# Side-chain swaps in a minibinder against an integration host factor-like protein

The target is an integration host factor-like helix-two turn-helix domain-containing protein from an Actinomycetes bacterium.

Target sequence: MSPALLTELRHEIASLCRQIASGQRSFVSLISLSESSRTAAESYVYVVKALEAEPRIGKVRARRIMTDIGIAERCNIGSLTAHQVEQLKAALHS

Starting binder: DEEEEKEQLEDEIERLKAIIIELMAQLIKLQKELRSVKKEKKKVGGKADEDEYEELMEQEDILKALIKKAKKELKKAKKKLKKAEKKIEKAQ

Backbone model:
């Protein structure tokens, strides 16, 4: 493992969030990945950070969605249960 | 052939020992980084900078997850080493 592992992961997480913000990637596609398909950055990023990056969501709506589902504020993507993933998908579809 | 299998097992033992040493070194480094992040988090907490504090919380959680993973892999490597050593002992 590289001596700069945390630094690399922080860069990858920032890039992931920018990709979601620009529309190159969606939060729904991120949470739909299987455990074996996710990178470390995709697993360790906070759910709230990735969700609030969505252009139509933002900080206030992201926190409301997570509170309604009961997802902890420090929960990362890799820790979501299958049920929580389905609840998030449902909340994001009109 | 039995001698070739013994040599392959001895090679695996040496590889596992090297992996264990590397994982232990990695754990020491990760634990040092975690202490540094905790110290910085305490310092920023006194300044009430919410964005910086949240970033440090994320770093802390990432480091804890990496440490947990490395400890799990270390346990697996040690288990494999014991199994390989037992096999070579029985083959003698």
């Amino acid at each position: 493992m590289s001596p700069a592992l945390l630094t690399e992961l922080r860069h990858e997480i920032a890039s992931l969030c920018r990709q979601i913000a620009s529309g190159q990637r969606s939060f729904v596609s991120l949470i739909s990945l299987s455990e074996s398909s996710r990178t470390a950055a995709e697993s360790y990023v906070y759910v709230v950070k990735a969700l609030e990056a969505e252009p139509r969501i933002g900080k206030v709506r992201a926190r409301r969605i997570m509170t309604d589902i009961g997802i902890a504020e420090r929960c990362n993507i890799g820790s979501l249960t299958a049920h929580q993933v389905e609840q998030l998908k449902a909340a994001l579809h009109s | 052939d039995e001698e070739e299998e013994k040599e392959q097992l001895e090679d695996e033992i040496e590889r596992l020992k090297a992996i264990i040493i590397e994982l232990m070194a990695q754990l020491i480094k990760l634990q040092k980084e975690l202490r540094s992040v905790k110290k910085e988090k305490k310092k920023v907490g006194g300044k009430a900078d919410e964005d910086e504090y949240e970033e440090l919380m994320e770093q802390e959680d990432i480091l804890k997850a990496l440490i947990k993973k490395a400890k799990k892999e270390l346990k697996k490597a040690k288990k494999k080493l014991k199994k390989a050593e037992k096999k070579i002992e029985k083959a003698q």

Every structure and every effect on binding described here comes from computer prediction, and none has been measured.

## M57N

Problem: What happens when Met57, on the binder's second helix, becomes asparagine?

Solution: M57N is predicted to improve binding. Both residues lie against the target's Arg74 and hydrogen-bond through their backbone to its Tyr46, so the contacts alone don't explain the gain. A short, polar amide may simply suit this spot beside a charged loop residue better than a long, greasy chain. This variant becomes the parent, the design on which further swaps are made.

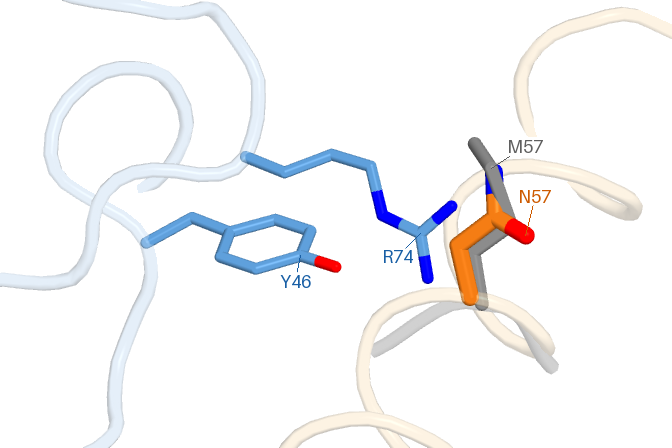
M57N beside the target's Tyr46 and Arg74, with the old side chain in gray, the new one in orange and target residues in blue. Throughout, dashed lines are the polar contacts of just the one model drawn; the text goes by what most predictions agree on, which may be fewer bonds.

## E58Q

Problem: Does it matter if the binder's neighboring Glu58 trades its acid for an amide?

Solution: E58Q is predicted to leave binding about the same. Gln58 keeps the glutamate's close fit and hydrogen bonds with the target's Tyr46. The salt bridge to the target's Lys49 goes, as does the one that the binder's Glu55 makes to that lysine. Shape and hydrogen bonding therefore seem to matter more than charge at position 58. The parent stays.

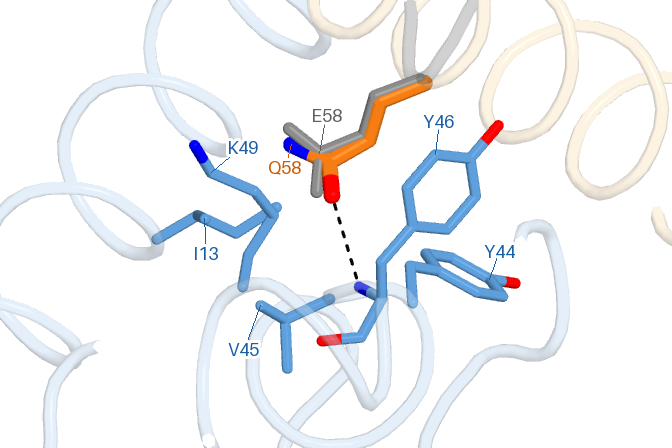
E58Q with the target's Tyr44, Val45, Tyr46 and Lys49.

## D61P and L63M

Problem: How does the second helix take proline at 61 together with methionine at 63?

Solution: The pair is predicted to impair binding severely. In the parent, Asp61 hydrogen-bonds to the target's Tyr46 and forms a salt bridge with its Arg74, while Leu63 rests on its Leu6. The variant cannot be placed reliably on the target. Proline is the natural suspect, since it removes the acid and tends to disrupt helices, but the two swaps are not separated here. Both are dropped.

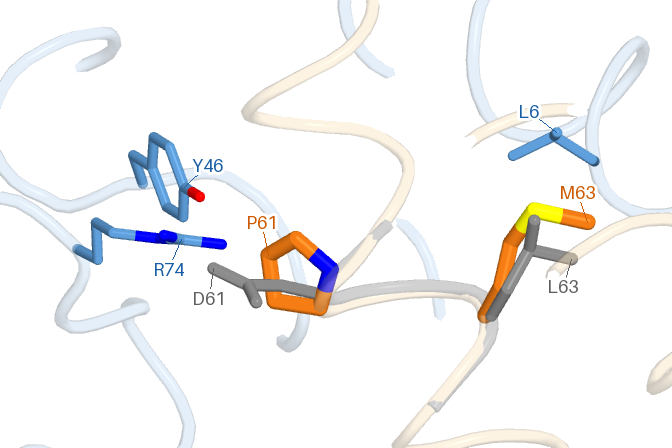
D61P and L63M laid onto the parent's pose, near the target's Leu6, Tyr46 and Arg74.

## L23I and L63V

Problem: What if two binder leucines become beta-branched, with isoleucine at 23 and valine at 63?

Solution: Predicted binding is essentially unchanged. Position 23, on the first helix, has no consistent contact with the target either way. Val63 still reaches the target's Leu6, so a smaller hydrophobic side chain appears sufficient there. Neither swap is kept.

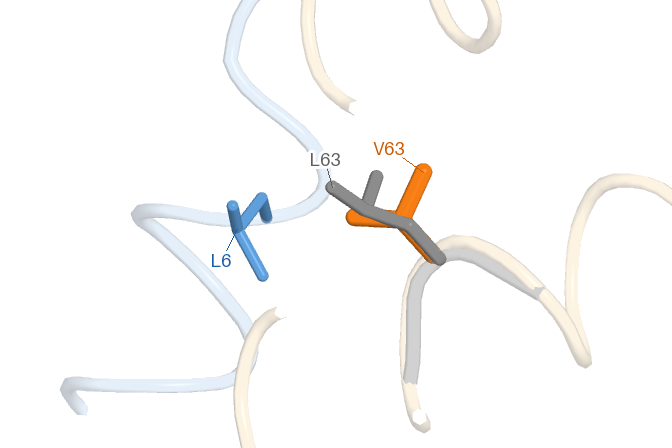
L63V next to the target's Leu6.

## E58Y

Problem: What does an aromatic ring do in place of the binder's Glu58?

Solution: E58Y is predicted to impair binding greatly. The model no longer settles on a convincing complex, so there are no new contacts to read. Glutamate and glutamine both nestle against the target's Tyr46 and hydrogen-bond to its backbone. Tyrosine is probably too bulky and rigid to do the same, and it is discarded.

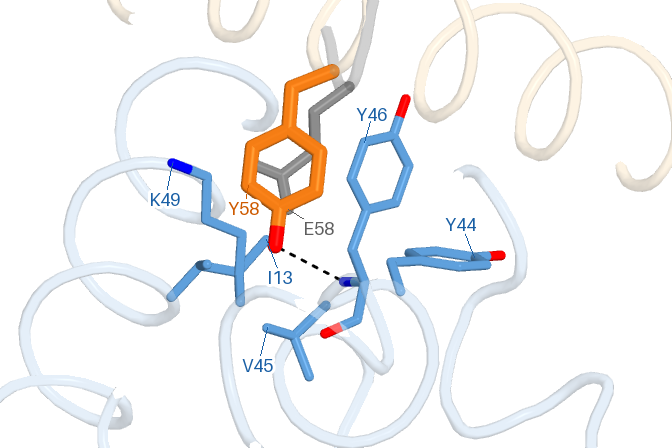
E58Y with the target's Tyr44, Val45, Tyr46 and Lys49.

## K29E and N57K

Problem: What follows from reversing the charge at binder position 29 and putting lysine at 57?

Solution: Together, these swaps are predicted to impair binding. Lys29 sits against the target's Pro3, whereas Glu29 only grazes its Met1 and Ser2. Lys57 stays beside the target's Arg74, bringing positive charges together, and loses the backbone hydrogen bond to Tyr46. Salt bridges from the binder's Asp51, Glu54 and Glu55 also disappear. Either swap could be responsible, and the parent stands.

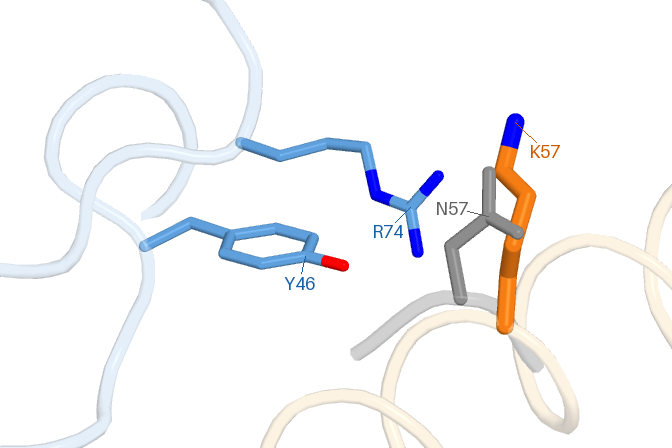
N57K beside the target's Tyr46 and Arg74.

## E55V and N57E

Problem: How does the binder fare with valine at 55 and glutamate at 57?

Solution: The prediction is that this pair impairs binding. Glu57 gains a salt bridge with the target's Arg74, but Val55 gives up the glutamate's bridges to its Arg10 and Lys49 and only brushes Arg10. The binder shifts, and its Asp51 and Glu54 lose their pairings with the target's Lys59 and Arg63. An attractive new contact can evidently come with losses across the interface. Neither swap carries forward.

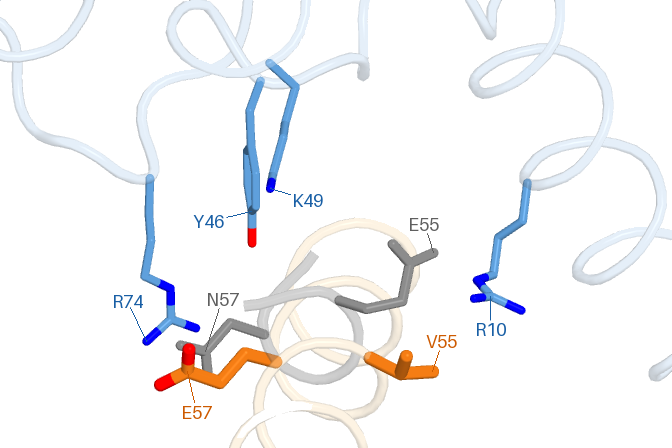
E55V and N57E among the target's Arg10, Tyr46, Lys49 and Arg74.

## L63Y

Problem: What is the effect of tyrosine in place of the binder's Leu63?

Solution: L63Y is predicted to impair binding. The ring still meets the target's Leu6, but farther along the helix the binder's Asp51 and Glu55 lose their salt bridges to the target's Lys59 and Lys49. Since valine is tolerated here, the extra bulk may be nudging the helix out of position. Leucine stays.

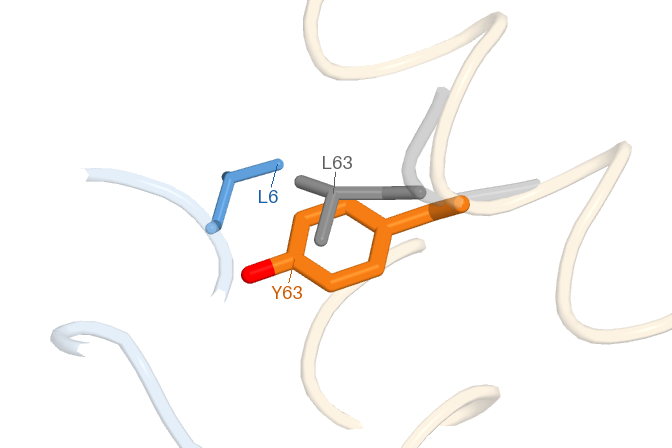
L63Y next to the target's Leu6.

## L30N and E58Q

Problem: What happens when E58Q is combined with asparagine at position 30, on the binder's first helix?

Solution: This combination is predicted to improve binding. Leu30 has no lasting contact with the target, while Asn30 lightly touches its Ala4. Gln58 again holds the target's Tyr46 without bridging to Lys49, which now pairs with the binder's Glu54 instead of Glu55. The binder's Glu33 also reaches the target's Leu6, and its Leu66 trades the target's Tyr44 for Ala4.

Because E58Q alone makes little difference, the gain probably comes from Asn30 or from the two acting together. Both swaps enter the new parent.

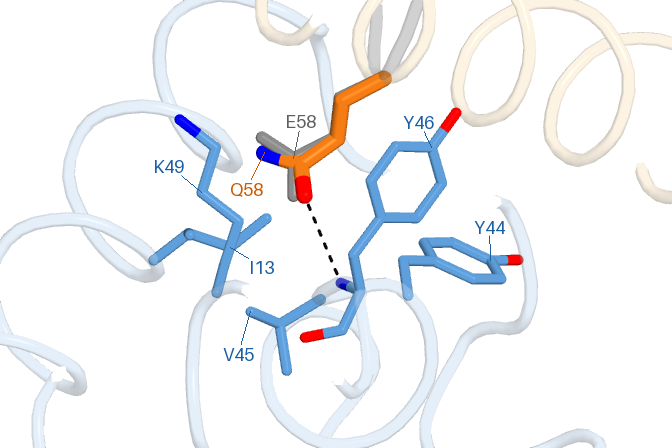
E58Q, as part of the double swap, with the target's Tyr44, Val45, Tyr46 and Lys49.

## Q59Y and D61W

Problem: How do aromatic side chains at binder positions 59 and 61 affect the complex?

Solution: A large impairment of binding is predicted. The parent's Gln59 lies against the target's Leu6 and Arg10, and its Asp61 links the target's Tyr46 and Arg74. With both replaced, no dependable binding arrangement emerges. Crowding and loss of the acid are plausible causes, though the blame cannot be divided between the swaps. The parent is retained.

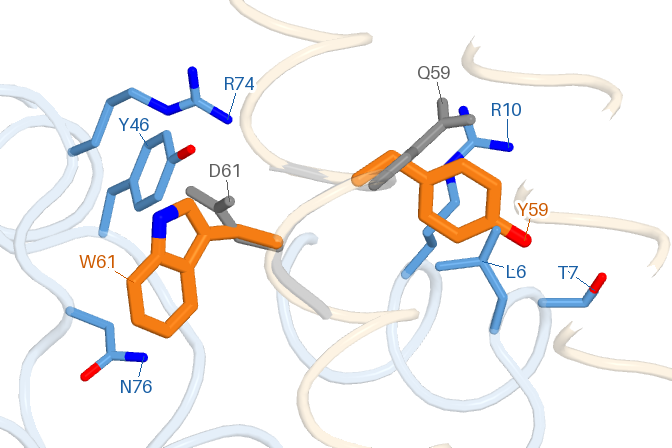
Q59Y and D61W laid onto the parent's pose, near the target's Leu6, Arg10, Tyr46 and Arg74.

## N57M and Q58E

Problem: What if binder positions 57 and 58 return to their starting residues while Asn30 stays?

Solution: Reverting them is predicted to impair binding. Glu58 and Glu55 regain their salt bridges to the target's Lys49, while Glu54 loses its own. Met57 keeps the backbone hydrogen bond to the target's Tyr46 but lacks the snug contact that Asn57 makes with it in this parent. The result agrees with the earlier preference for asparagine, although both positions change at once. Asn57 and Gln58 remain.

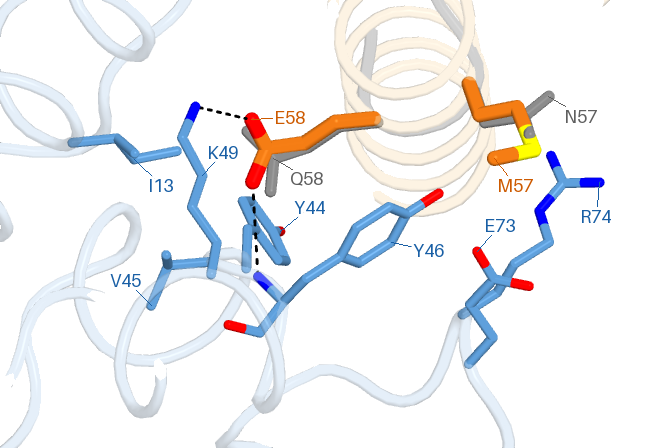
N57M and Q58E with the target's Tyr46, Lys49, Glu73 and Arg74.

## D61Y

Problem: What does replacing the binder's Asp61 with tyrosine do on its own?

Solution: By itself, D61Y is predicted to impair binding drastically. As with the proline and tryptophan variants, the binder finds no trustworthy position, and this time a single swap is responsible. Aspartate offers a compact hydrogen-bond acceptor to the target's Tyr46 and a negative charge to its Arg74. All three replacements remove that combination, which suggests it anchors the interface. Asp61 stays.

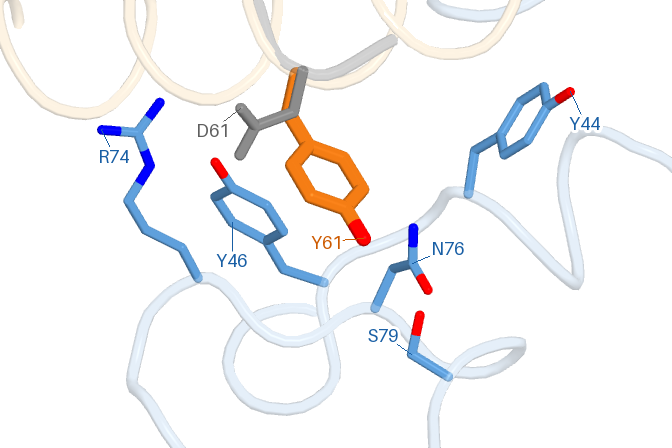
D61Y laid onto the parent's pose, near the target's Tyr44, Tyr46 and Arg74.

## K41Y and E54R

Problem: What comes of tyrosine at 41 on the binder's first helix and arginine at 54 on its second?

Solution: The two swaps are predicted to impair binding. Tyr41 removes a positive charge near the target's Arg74 but makes no regular contact itself. Glu54 bridges to the target's Lys49 and Arg63 while sitting close to its Glu52. Arg54 touches the target's Tyr46 and pairs with Glu52, but now faces the like charge of Arg63, so it may only exchange one repulsion for another. The binder's Glu33 and Gln59 also lose touch with the target's Leu6. Both swaps are set aside.

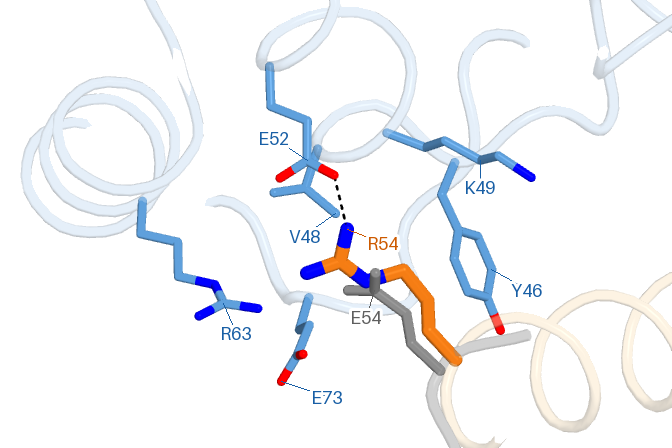
E54R among the target's Tyr46, Lys49, Glu52 and Arg63.

## E22I

Problem: Does isoleucine in place of Glu22, on the binder's first helix, make a difference?

Solution: E22I has no appreciable effect on predicted binding. Neither side chain engages the target consistently, so the added hydrophobic surface seems to have nothing to work with. The parent keeps Glu22.

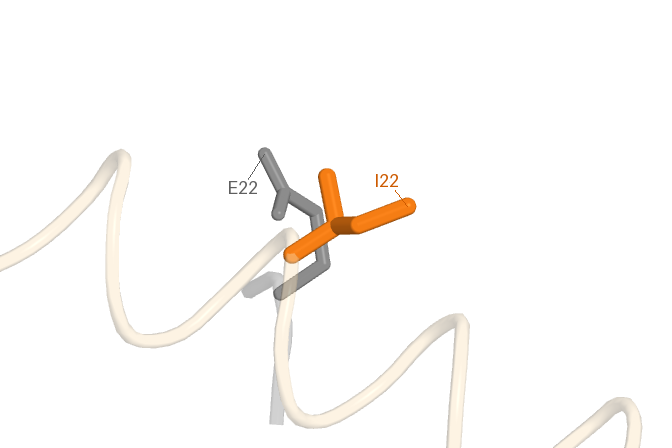
E22I, with no target residue close enough to be drawn.

## Q26H and E54I

Problem: How does the binder respond to histidine at 26 and isoleucine at 54?

Solution: These swaps are predicted to improve binding. The parent's Gln26 makes no stable contact, whereas His26 settles against the target's Ala4 and Leu5. Ile54 gives up the glutamate's salt bridges and fits against the target's Tyr46, Lys49 and Glu73, while the binder's Glu50 takes over the pairing with Arg63.

An uncharged side chain may suit position 54 because it can cover an aromatic ring and the carbon stems of charged residues without repelling either charge. Neither swap is tested alone, so the credit belongs to the pair, and both are kept.

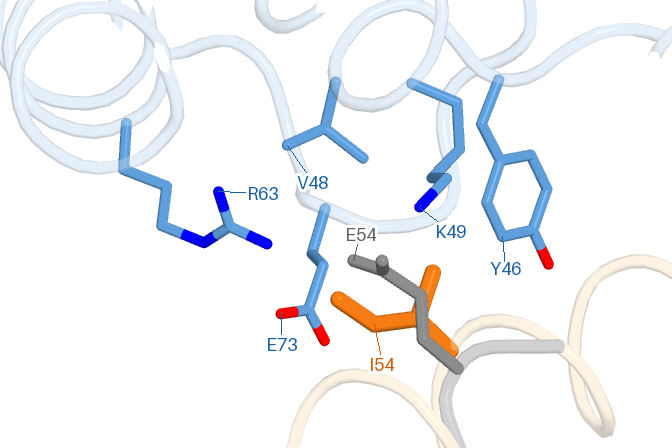
E54I among the target's Tyr46, Lys49, Arg63 and Glu73.

## A70T

Problem: What happens when Ala70, farther along the binder's second helix, becomes threonine?

Solution: With A70T, predicted binding stays about level. Neither residue makes sustained contact with the target, which probably explains the indifference. The swap is not adopted.

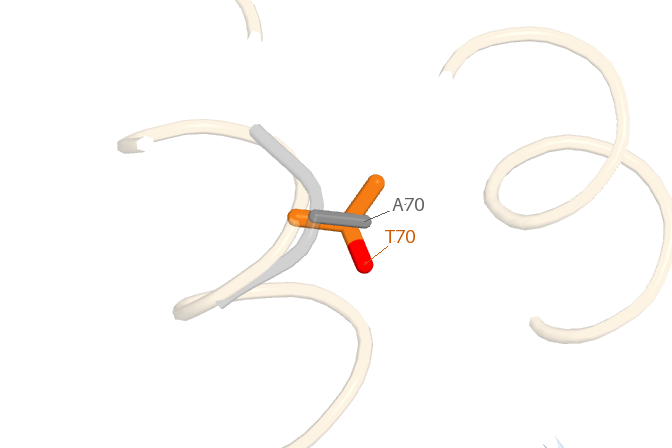
A70T, with no target residue close enough to be drawn.

## The final design

The best design carries Q26H, L30N, E54I, M57N and E58Q. It is predicted to bind far better than the starting binder, and its interface is modelled with confidence.

Final binder: DEEEEKEQLEDEIERLKAIIIELMAHLIKNQKELRSVKKEKKKVGGKADEDEYIELNQQEDILKALIKKAKKELKKAKKKLKKAEKKIEKAQ

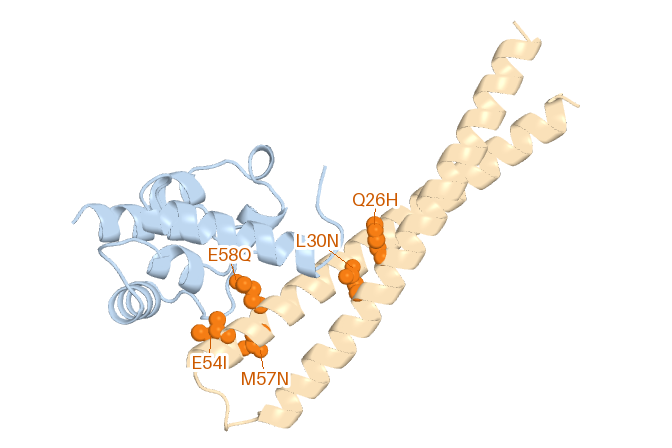
The final complex, with the target in pale blue, the binder in pale orange and side chains that differ from the start as orange spheres.

## What this target wants from a binder

The predictions favor a helix that fits closely around the target's Tyr46 and Arg74. On the binder, that means aspartate at 61, asparagine at 57, and glutamine or glutamate at 58. Isoleucine at 54, favored in combination with His26, extends the contact with Tyr46. Around this center, the binder's Glu50, Asp51, Glu55 and Glu60 meet the target's positively charged Arg10, Lys59, Arg63 and Arg74, though extra salt bridges do not guarantee better predicted binding.

The target's N-terminal region and Tyr44 offer a more hydrophobic surface, covered by the binder's Gln59, Ile62, Leu63, Ala65 and Leu66. A modest aliphatic side chain suits position 63. From the first helix, His26 and Lys29 rest against the target's Leu5, and Asn30 hydrogen-bonds to the backbone of its Ala4.

The predictions argue most strongly against tyrosine at 58 or replacing Asp61, and also against tyrosine at 63. Charged residues at 57 and arginine at 54 are disfavored too, though only in paired swaps. The swaps tried at 22, 23 and 70, which have no firm contact with the target, bring no predicted gain.